A binder at this site on the 16S/23S rRNA (cytidine-2'-O)-methyltransferase TlyA, from bacterium 1XD42-8, faces two kinds of chemistry side by side: strands bearing aliphatic and aromatic side chains, and a helix with acidic and polar ones. Covering the first means burying nonpolar surface, while approaching the second means finding partners for groups that would otherwise bond to water. The binder here is an antibody Fv. All structures and outcomes come from computation rather than measurement, and real binding may differ.

Target sequence: MAFISLEKVLPAAKSLLSDQGEIVALIKPQFEAGRDKVGKKGVVKDPKVHQEVILKVLQCCRDLQLFPLQLSYSPIKGPEGNIEYLVYLTNATGVLQNEVDEQTVAEIVGEAHTSL

Starting design: VH: QVQLQQSDAELVKPGASVKISCKASGYKLILVLIHWAKQKPEQGLEWIGYIFTLNGETKYNEKFKGKATLTADKSSSTAYMQLNSLTSEDSAVYFCKRSGLRHWGQGTTLTVSS VL: DIQMTQSPASLSVSVGETVTITCRASENIDEWLAWYQQKQGKSPQLLVYAASNLADGVPSRFSGSGSGTQYSLKINSLQSEDFGSYYCQHMSSNPPTFGGGTRLEIK

A model of the two together, with the target as the first chain:
Amino acid sequence: MAFISLEKVLPAAKSLLSDQGEIVALIKPQFEAGRDKVGKKGVVKDPKVHQEVILKVLQCCRDLQLFPLQLSYSPIKGPEGNIEYLVYLTNATGVLQNEVDEQTVAEIVGEAHTSL
Amino acid sequence: QVQLQQSDAELVKPGASVKISCKASGYKLILVLIHWAKQKPEQGLEWIGYIFTLNGETKYNEKFKGKATLTADKSSSTAYMQLNSLTSEDSAVYFCKRSGLRHWGQGTTLTVSS
Amino acid sequence: DIQMTQSPASLSVSVGETVTITCRASENIDEWLAWYQQKQGKSPQLLVYAASNLADGVPSRFSGSGSGTQYSLKINSLQSEDFGSYYCQHMSSNPPTFGGGTRLEIK
């Protein structure tokens, strides 16, 4: 099984979008964190690491002109028990404010750890 | 520009059902959890449950299983809570709240009058 | 369920005073705690998330602190617009229960 960071996949996905295109992408903390932050069996459990990973992915998206509109946790953990997240992105320009800010990320991470 | 608008106050008879709406303006309900809470006069807040709008998955406080049913309609950007078998104990203000946003809906007052 | 014991239940204070409201959880909640302000007839508004982080737009006279089972919301130099009710909520497990609330009245 090949594991690829979103940083490497999103440029190609963006190139396939029409004007006003939309993407839902899966954020897997175990694939986006540095190796020294990944626990046994490839599990990342620390909510602070989850927040850091999500913020990094969001910045990567913005650098690619893919604007985060919504963020949530995935209702199903990954195979090894990782909590994973979903981000809704658009390439539409102009009108959207910073809808997914640091407070939003903290709330979503907290909700994931409450619910899963 | 992001707002949650709840339906108007309801006056209903015991034993009836009611369906309270929570409409998002300014965005689609794609990846959000819509939470619901109950507040009786001079009492605290109780969490009822949420619905995840992507797939319709719900989670309930055990206290409200059978009482509340949560649904969402992505095409109208509206979440719903149905309350069944109403009694005077269900008289309260009900709020919706989107995950990851600070804003709550304005509240819907439900009065169950015998 | 985790029980949240909030105190005091009500408090009368003058503008300019400092107020501390506390919440005690029945078990460790690892700082997964939020504070809300609710004005009469309005919906709750978030003040503090993750025990100590101020929500955007909240005046710096508000601060949250605590760990484990013990948490506090402090309001320095109380202003007239701060009256209303305050609630804590844990988000450590399901259900995410609320404290009983604190009604803050201005003398």

Binder residues carry H: for the heavy chain or L: for the light chain, and target residues have no prefix. Numbering is sequential along each chain and follows no antibody scheme. Each candidate is built on the running best and compared with it.

The first candidate is H:Y27->R + L:Y49->L. H:Y27 in CDR-H1 only grazes Q70, while the framework residue L:Y49 lies against Q103 and A106 on the helix. This variant is predicted to lose affinity. H:R27 forms a salt bridge with E99, and L:L49 shifts to A106 and E107, giving up Q103. The new ion pair may not repay the lost aromatic cover, but neither substitution is tested alone.

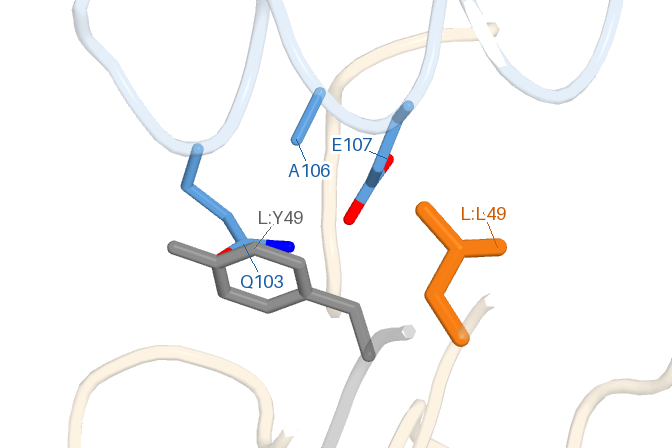
L:Y49->L near Q103, A106 and E107, with the old side chain gray, the new one orange and target residues blue. The close-ups each come from a single predicted structure, whose polar contacts are dashed; some don't hold up in repeat predictions, and the text doesn't count them.

Next is H:V32->S + H:G100->Y. H:V32 rests against Q70, and H:G100 in CDR-H3 makes backbone hydrogen bonds with T104 and E107. With both applied, predicted binding is reduced. The complex cannot be modelled reliably, so its contacts are unknown. Serine offers less nonpolar surface than valine, and tyrosine may crowd the helix; either could be responsible.

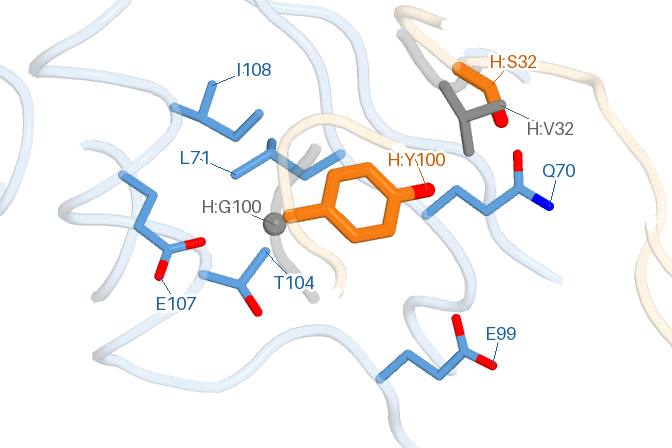
H:V32->S + H:G100->Y with Q70, L71, E99, T104, E107 and I108.

H:I30->Q + H:G100->Y pairs the same glycine substitution with a change in CDR-H1, where H:I30 touches Y88 and makes a backbone hydrogen bond with Q70. According to the prediction, this makes the binder far worse at holding the target. Again the binding geometry is uncertain. H:G100->Y is suspect as the shared change, though a polar glutamine may also be a poor neighbour for the Y88 ring.

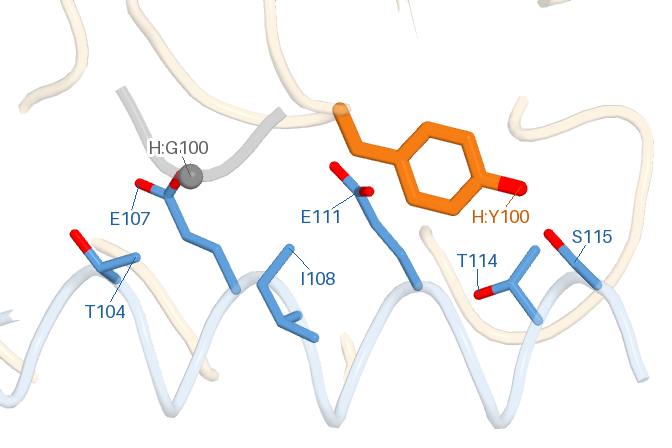
H:G100->Y, overlaid on the earlier design's pose, with T104, E107, I108, E111, T114 and S115.

H:S99->Y enlarges a CDR-H3 serine that brushes I108 and E111. Its computed effect on binding is negative. H:Y99 presses against E107 and E111, and H:Y27 settles against Q70. Added contact need not help: the ring may shield these carboxylates from water without offering them a hydrogen bond.

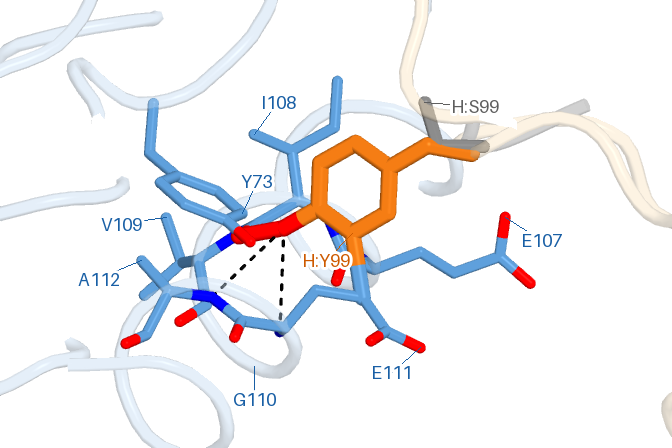
H:S99->Y beside Y73 and the stretch from E107 to A112.

H:I30->Y changes only the isoleucine that meets Y88 and Q70. The variant is expected to lose affinity. No dependable arrangement of the complex emerges. Since tyrosine keeps much nonpolar surface, the position may need the compact, branched shape of isoleucine.

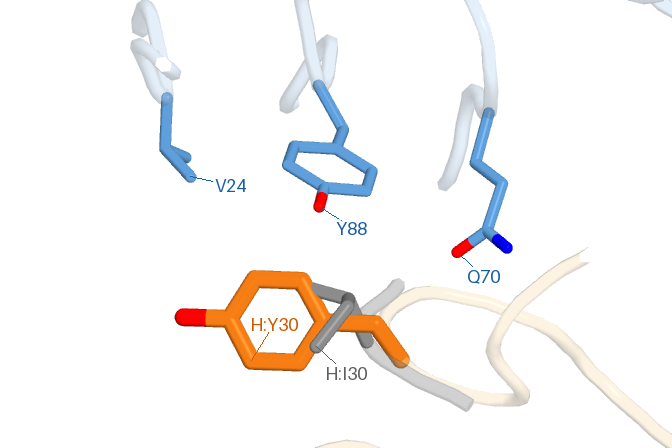
H:I30->Y with V24, Q70 and Y88.

H:L31->Y alters its neighbour, which nestles among V24, L86, V87 and Y88 and makes a backbone hydrogen bond with Q70. With this applied, predicted binding is greatly reduced. The variant cannot be placed on the target with confidence. Leucine probably fills this hydrophobic patch closely, leaving no room for a longer, rigid ring with a polar tip.

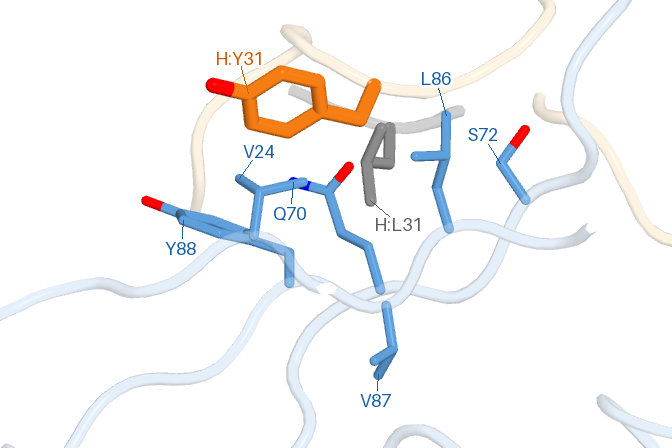
H:L31->Y among V24, Q70, S72, L86, V87 and Y88.

In H:I30->P + H:R102->A, the isoleucine by Y88 changes along with a CDR-H3 arginine that forms a salt bridge with D101 and both touches and hydrogen-bonds to Q103. The prediction has this binder holding the target far less well. Its placement is unresolved. Proline restricts the backbone and removes its NH, while alanine cannot pair with D101, so both are plausible causes.

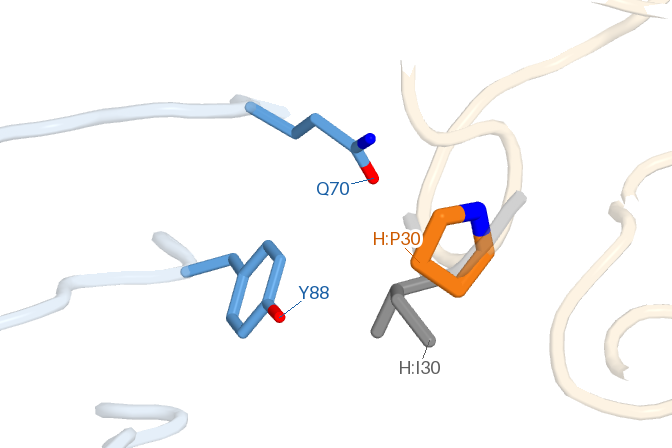
H:I30->P, overlaid on the earlier design's pose, with Q70 and Y88.

H:F52->H + L:M91->Y follows. H:F52 in CDR-H2 covers S72 and P75, and L:M91 in CDR-L3 makes a backbone hydrogen bond with T114. The modelled effect on binding is neutral. H:H52 stays against P75 and bonds to the Y73 backbone, while L:Y91 keeps the T114 bond and reaches G110. Elsewhere H:I30 loses its bond to Q70, and the CDR-H3 backbone bonds rearrange along the helix. Gains and losses seem to cancel, and the starting design remains the running best.

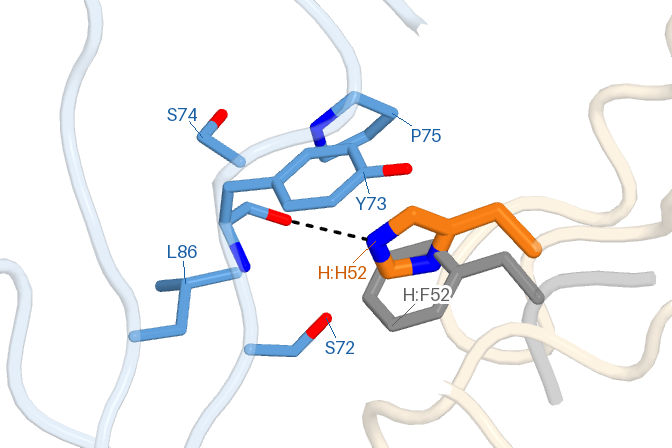
H:F52->H with S72, Y73, S74, P75 and L86.

H:L29->I + L:A55->Y changes residues in only faint contact, H:L29 with Q70 and L:A55 with Q103. This variant is predicted to lose affinity. It yields no trustworthy model of the complex, and the sparse original contacts do not explain the result.

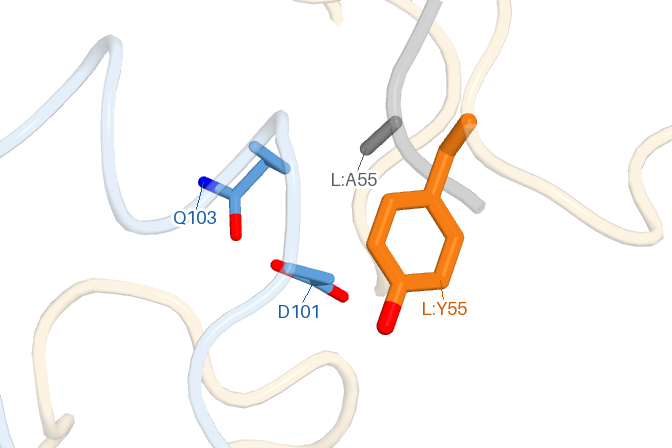
L:A55->Y near D101 and Q103.

The next candidate is H:L33->Y + H:L101->Y. H:L33 in CDR-H1 leans on Y73, and H:L101 in CDR-H3 skims E107. With both applied, predicted binding is enhanced, and this becomes the running best. H:Y33 stays against Y73 and adds a hydrogen bond to its backbone, while H:Y50 loses its own bond to Y73. H:Y101 lies against E107 and makes a backbone hydrogen bond with it, and L:W32 extends to T114. Tyrosine plausibly suits a strand that offers both a ring and free backbone groups, though the gain belongs to the pair.

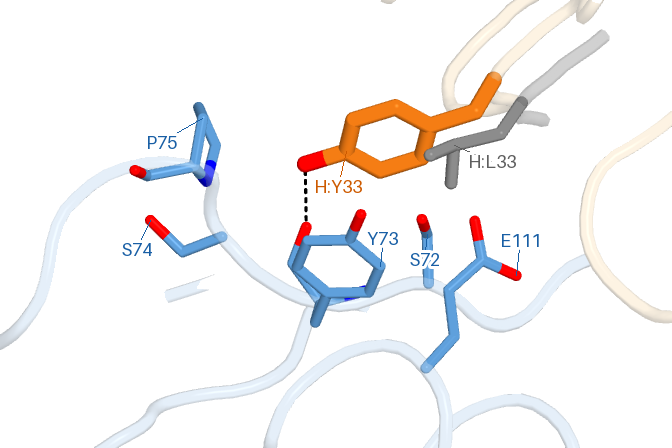
H:L33->Y with S72, Y73, S74, P75 and E111.

H:E57->D + L:N94->S shortens a CDR-H2 glutamate lying against P75 and a CDR-L3 asparagine just within reach of S115. According to the prediction, the binder is no better or worse at holding the target. H:D57 now only brushes P75, and L:S94 makes no lasting contact. These peripheral contacts probably contribute little, and the running best stands.

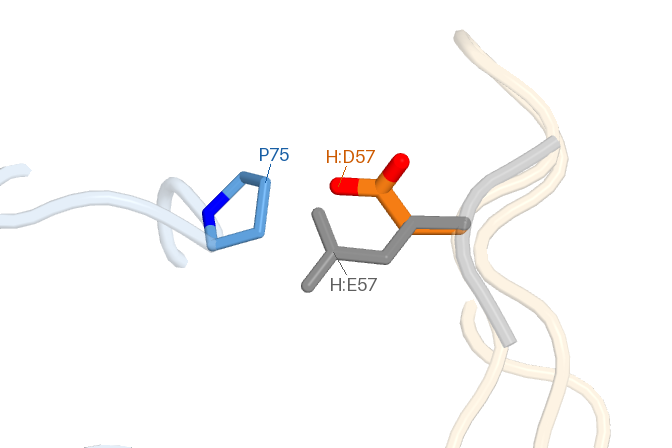
H:E57->D beside P75.

L:S92->N changes a CDR-L3 serine at the fringe of T114. Its predicted effect on binding is neutral. The asparagine is just as loosely engaged, apparently finding no partner for its amide, and is not kept.

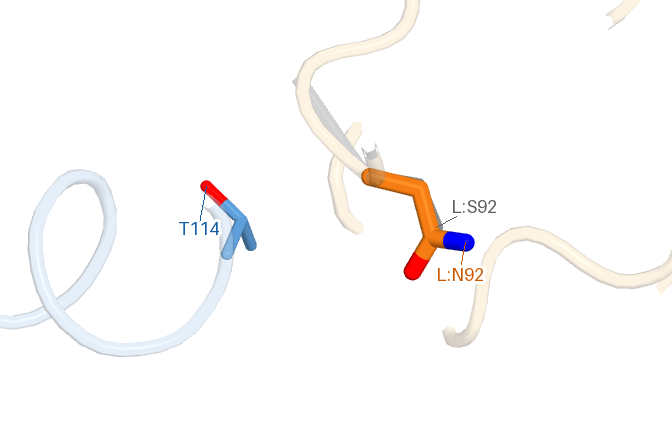
L:S92->N near T114.

H:S99->Y + L:D56->N revisits the serine near I108 and E111. It also changes a CDR-L2 aspartate that makes a backbone hydrogen bond with Q103 but sits near the like charge of D101. The variant is expected to keep its affinity, and the running best is unchanged. L:N56 hydrogen-bonds to D101, retains the Q103 bond and fits against that residue. H:Y99 only grazes the helix this time, and H:Y101 loses its bond to E107. Relief of charge repulsion may offset a cost from H:Y99, but the background also differs from the earlier test of that tyrosine.

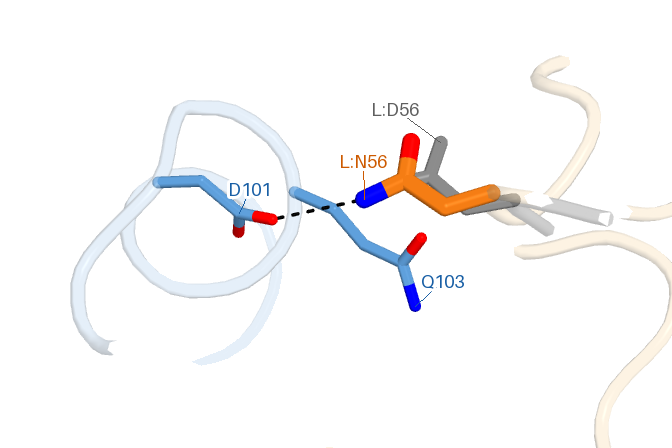
L:D56->N with D101 and Q103.

H:Y101->G removes the ring that lies against E107, at a residue whose backbone also bonds to that glutamate. With this applied, modelled binding is enhanced, giving a new running best. H:G101 keeps the backbone bond, and H:R102 gains a hydrogen bond to Q103. The ring is evidently dispensable, and glycine may let the loop settle more easily against the helix. This hints that H:Y33 drove the earlier paired gain, without proving it.

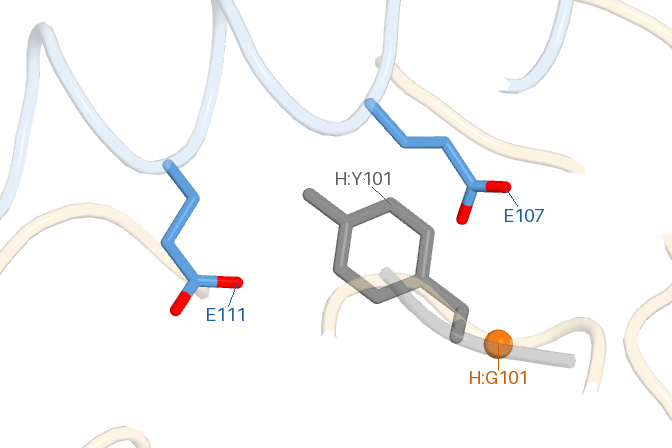
H:Y101->G with E107 and E111.

In H:V32->I + L:S93->G, the valine against Q70 grows by a carbon, and a CDR-L3 serine in slight contact with T114 loses its side chain. According to the prediction, this makes the binder better at holding the target, and both substitutions are carried forward. H:I32 and L:G93 keep much the same contacts, but H:L31 now also rests against Q70. A snugger CDR-H1 is a possible reason, although the glycine's share cannot be separated.

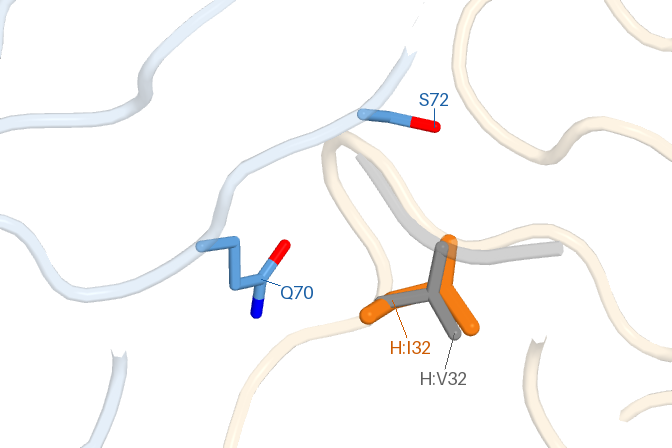
H:V32->I with Q70 and S72.

L:D30->Y + L:P95->H changes residues in CDR-L1 and CDR-L3 that have no persistent contact with the target. The computed effect on binding is neutral. Neither replacement engages the target either. L:N94 gains a backbone hydrogen bond with S115, while H:L31 loses its side-on contact with Q70 and H:H35 its hydrogen bond to E111. These indirect shifts appear to balance, and the running best stays.

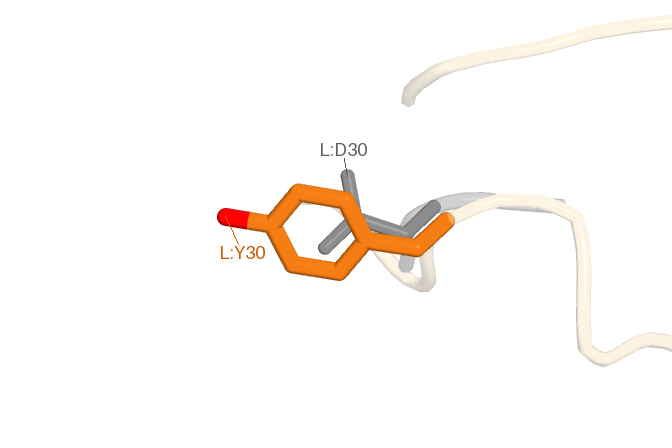
L:D30->Y, with no target residue close enough to be drawn.

L:Y49->D replaces the framework tyrosine, which now spans Q103, A106 and E107. This variant is predicted to lose affinity. L:D49 puts a negative charge beside E107. H:R102 gains a salt bridge with that glutamate, but the backbone bonds from H:G101 to E107 and L:D56 to Q103 disappear, as does the contact of L:W32 with P47. Repulsion probably adds to the loss of the broad ring, which the earlier leucine variant also lacks.

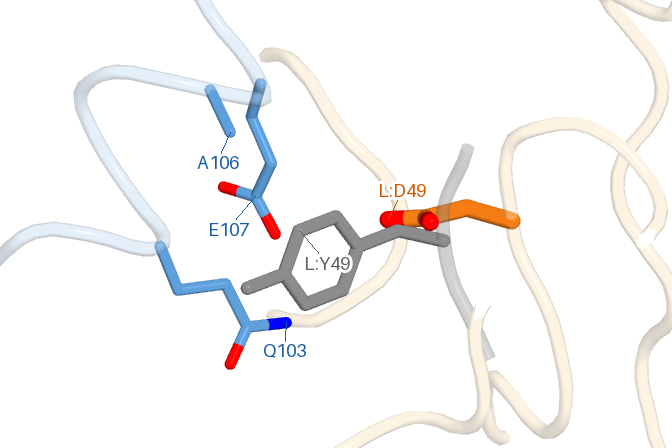
L:Y49->D with Q103, A106 and E107.

The best design overall carries H:V32->I + H:L33->Y + H:L101->G + L:S93->G. It is predicted to bind far better than the starting design, and its interface is modelled with confidence.

Final design: VH: QVQLQQSDAELVKPGASVKISCKASGYKLILIYIHWAKQKPEQGLEWIGYIFTLNGETKYNEKFKGKATLTADKSSSTAYMQLNSLTSEDSAVYFCKRSGGRHWGQGTTLTVSS VL: DIQMTQSPASLSVSVGETVTITCRASENIDEWLAWYQQKQGKSPQLLVYAASNLADGVPSRFSGSGSGTQYSLKINSLQSEDFGSYYCQHMSGNPPTFGGGTRLEIK

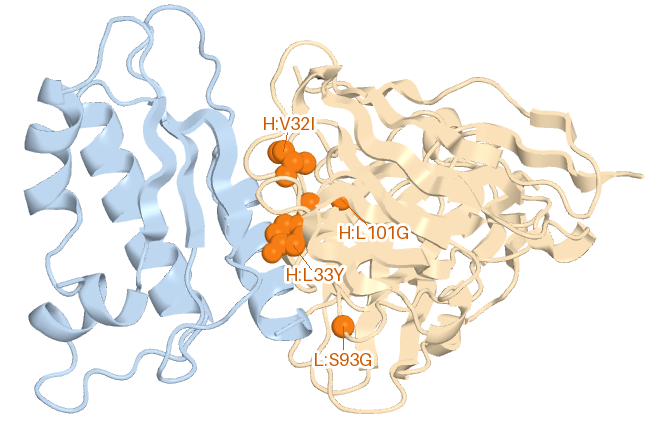
The whole final complex, with the target pale blue, the binder pale orange and side chains that differ from the start as orange spheres.

On the strands, the predictions favor a closely fitted, aliphatic CDR-H1: leucine at H:31 in the patch of V24, L86, V87 and Y88, isoleucine at H:30 against Y88, and isoleucine at H:32 beside Q70. Backbone hydrogen bonds with Q70 and a salt bridge from H:K28 to E22 accompany this fit. Rings are accommodated further along, where H:Y33 both touches and hydrogen-bonds to Y73 and H:F52 covers S72, P75 and L86.

On the helix, the predictions favor small residues and polar partners in CDR-H3. Glycine is preferred at H:101, whose backbone bonds to E107, and is retained at H:100. H:S99 and H:H35 hydrogen-bond to E111, and H:R102 supplies a positive charge for D101. Broad aromatic cover comes from the light chain, with L:Y49 over Q103, A106 and E107 and L:W32 over P47, G110 and T114.

The changes to avoid, on these predictions, are tyrosine at H:30 or H:31 and an acid in place of L:Y49. Bulk at H:99 or H:100 and removal of H:R102 also look risky, though the evidence is less direct. The substitutions tried at H:57, L:30, L:92, L:94 and L:95 leave expected binding about the same.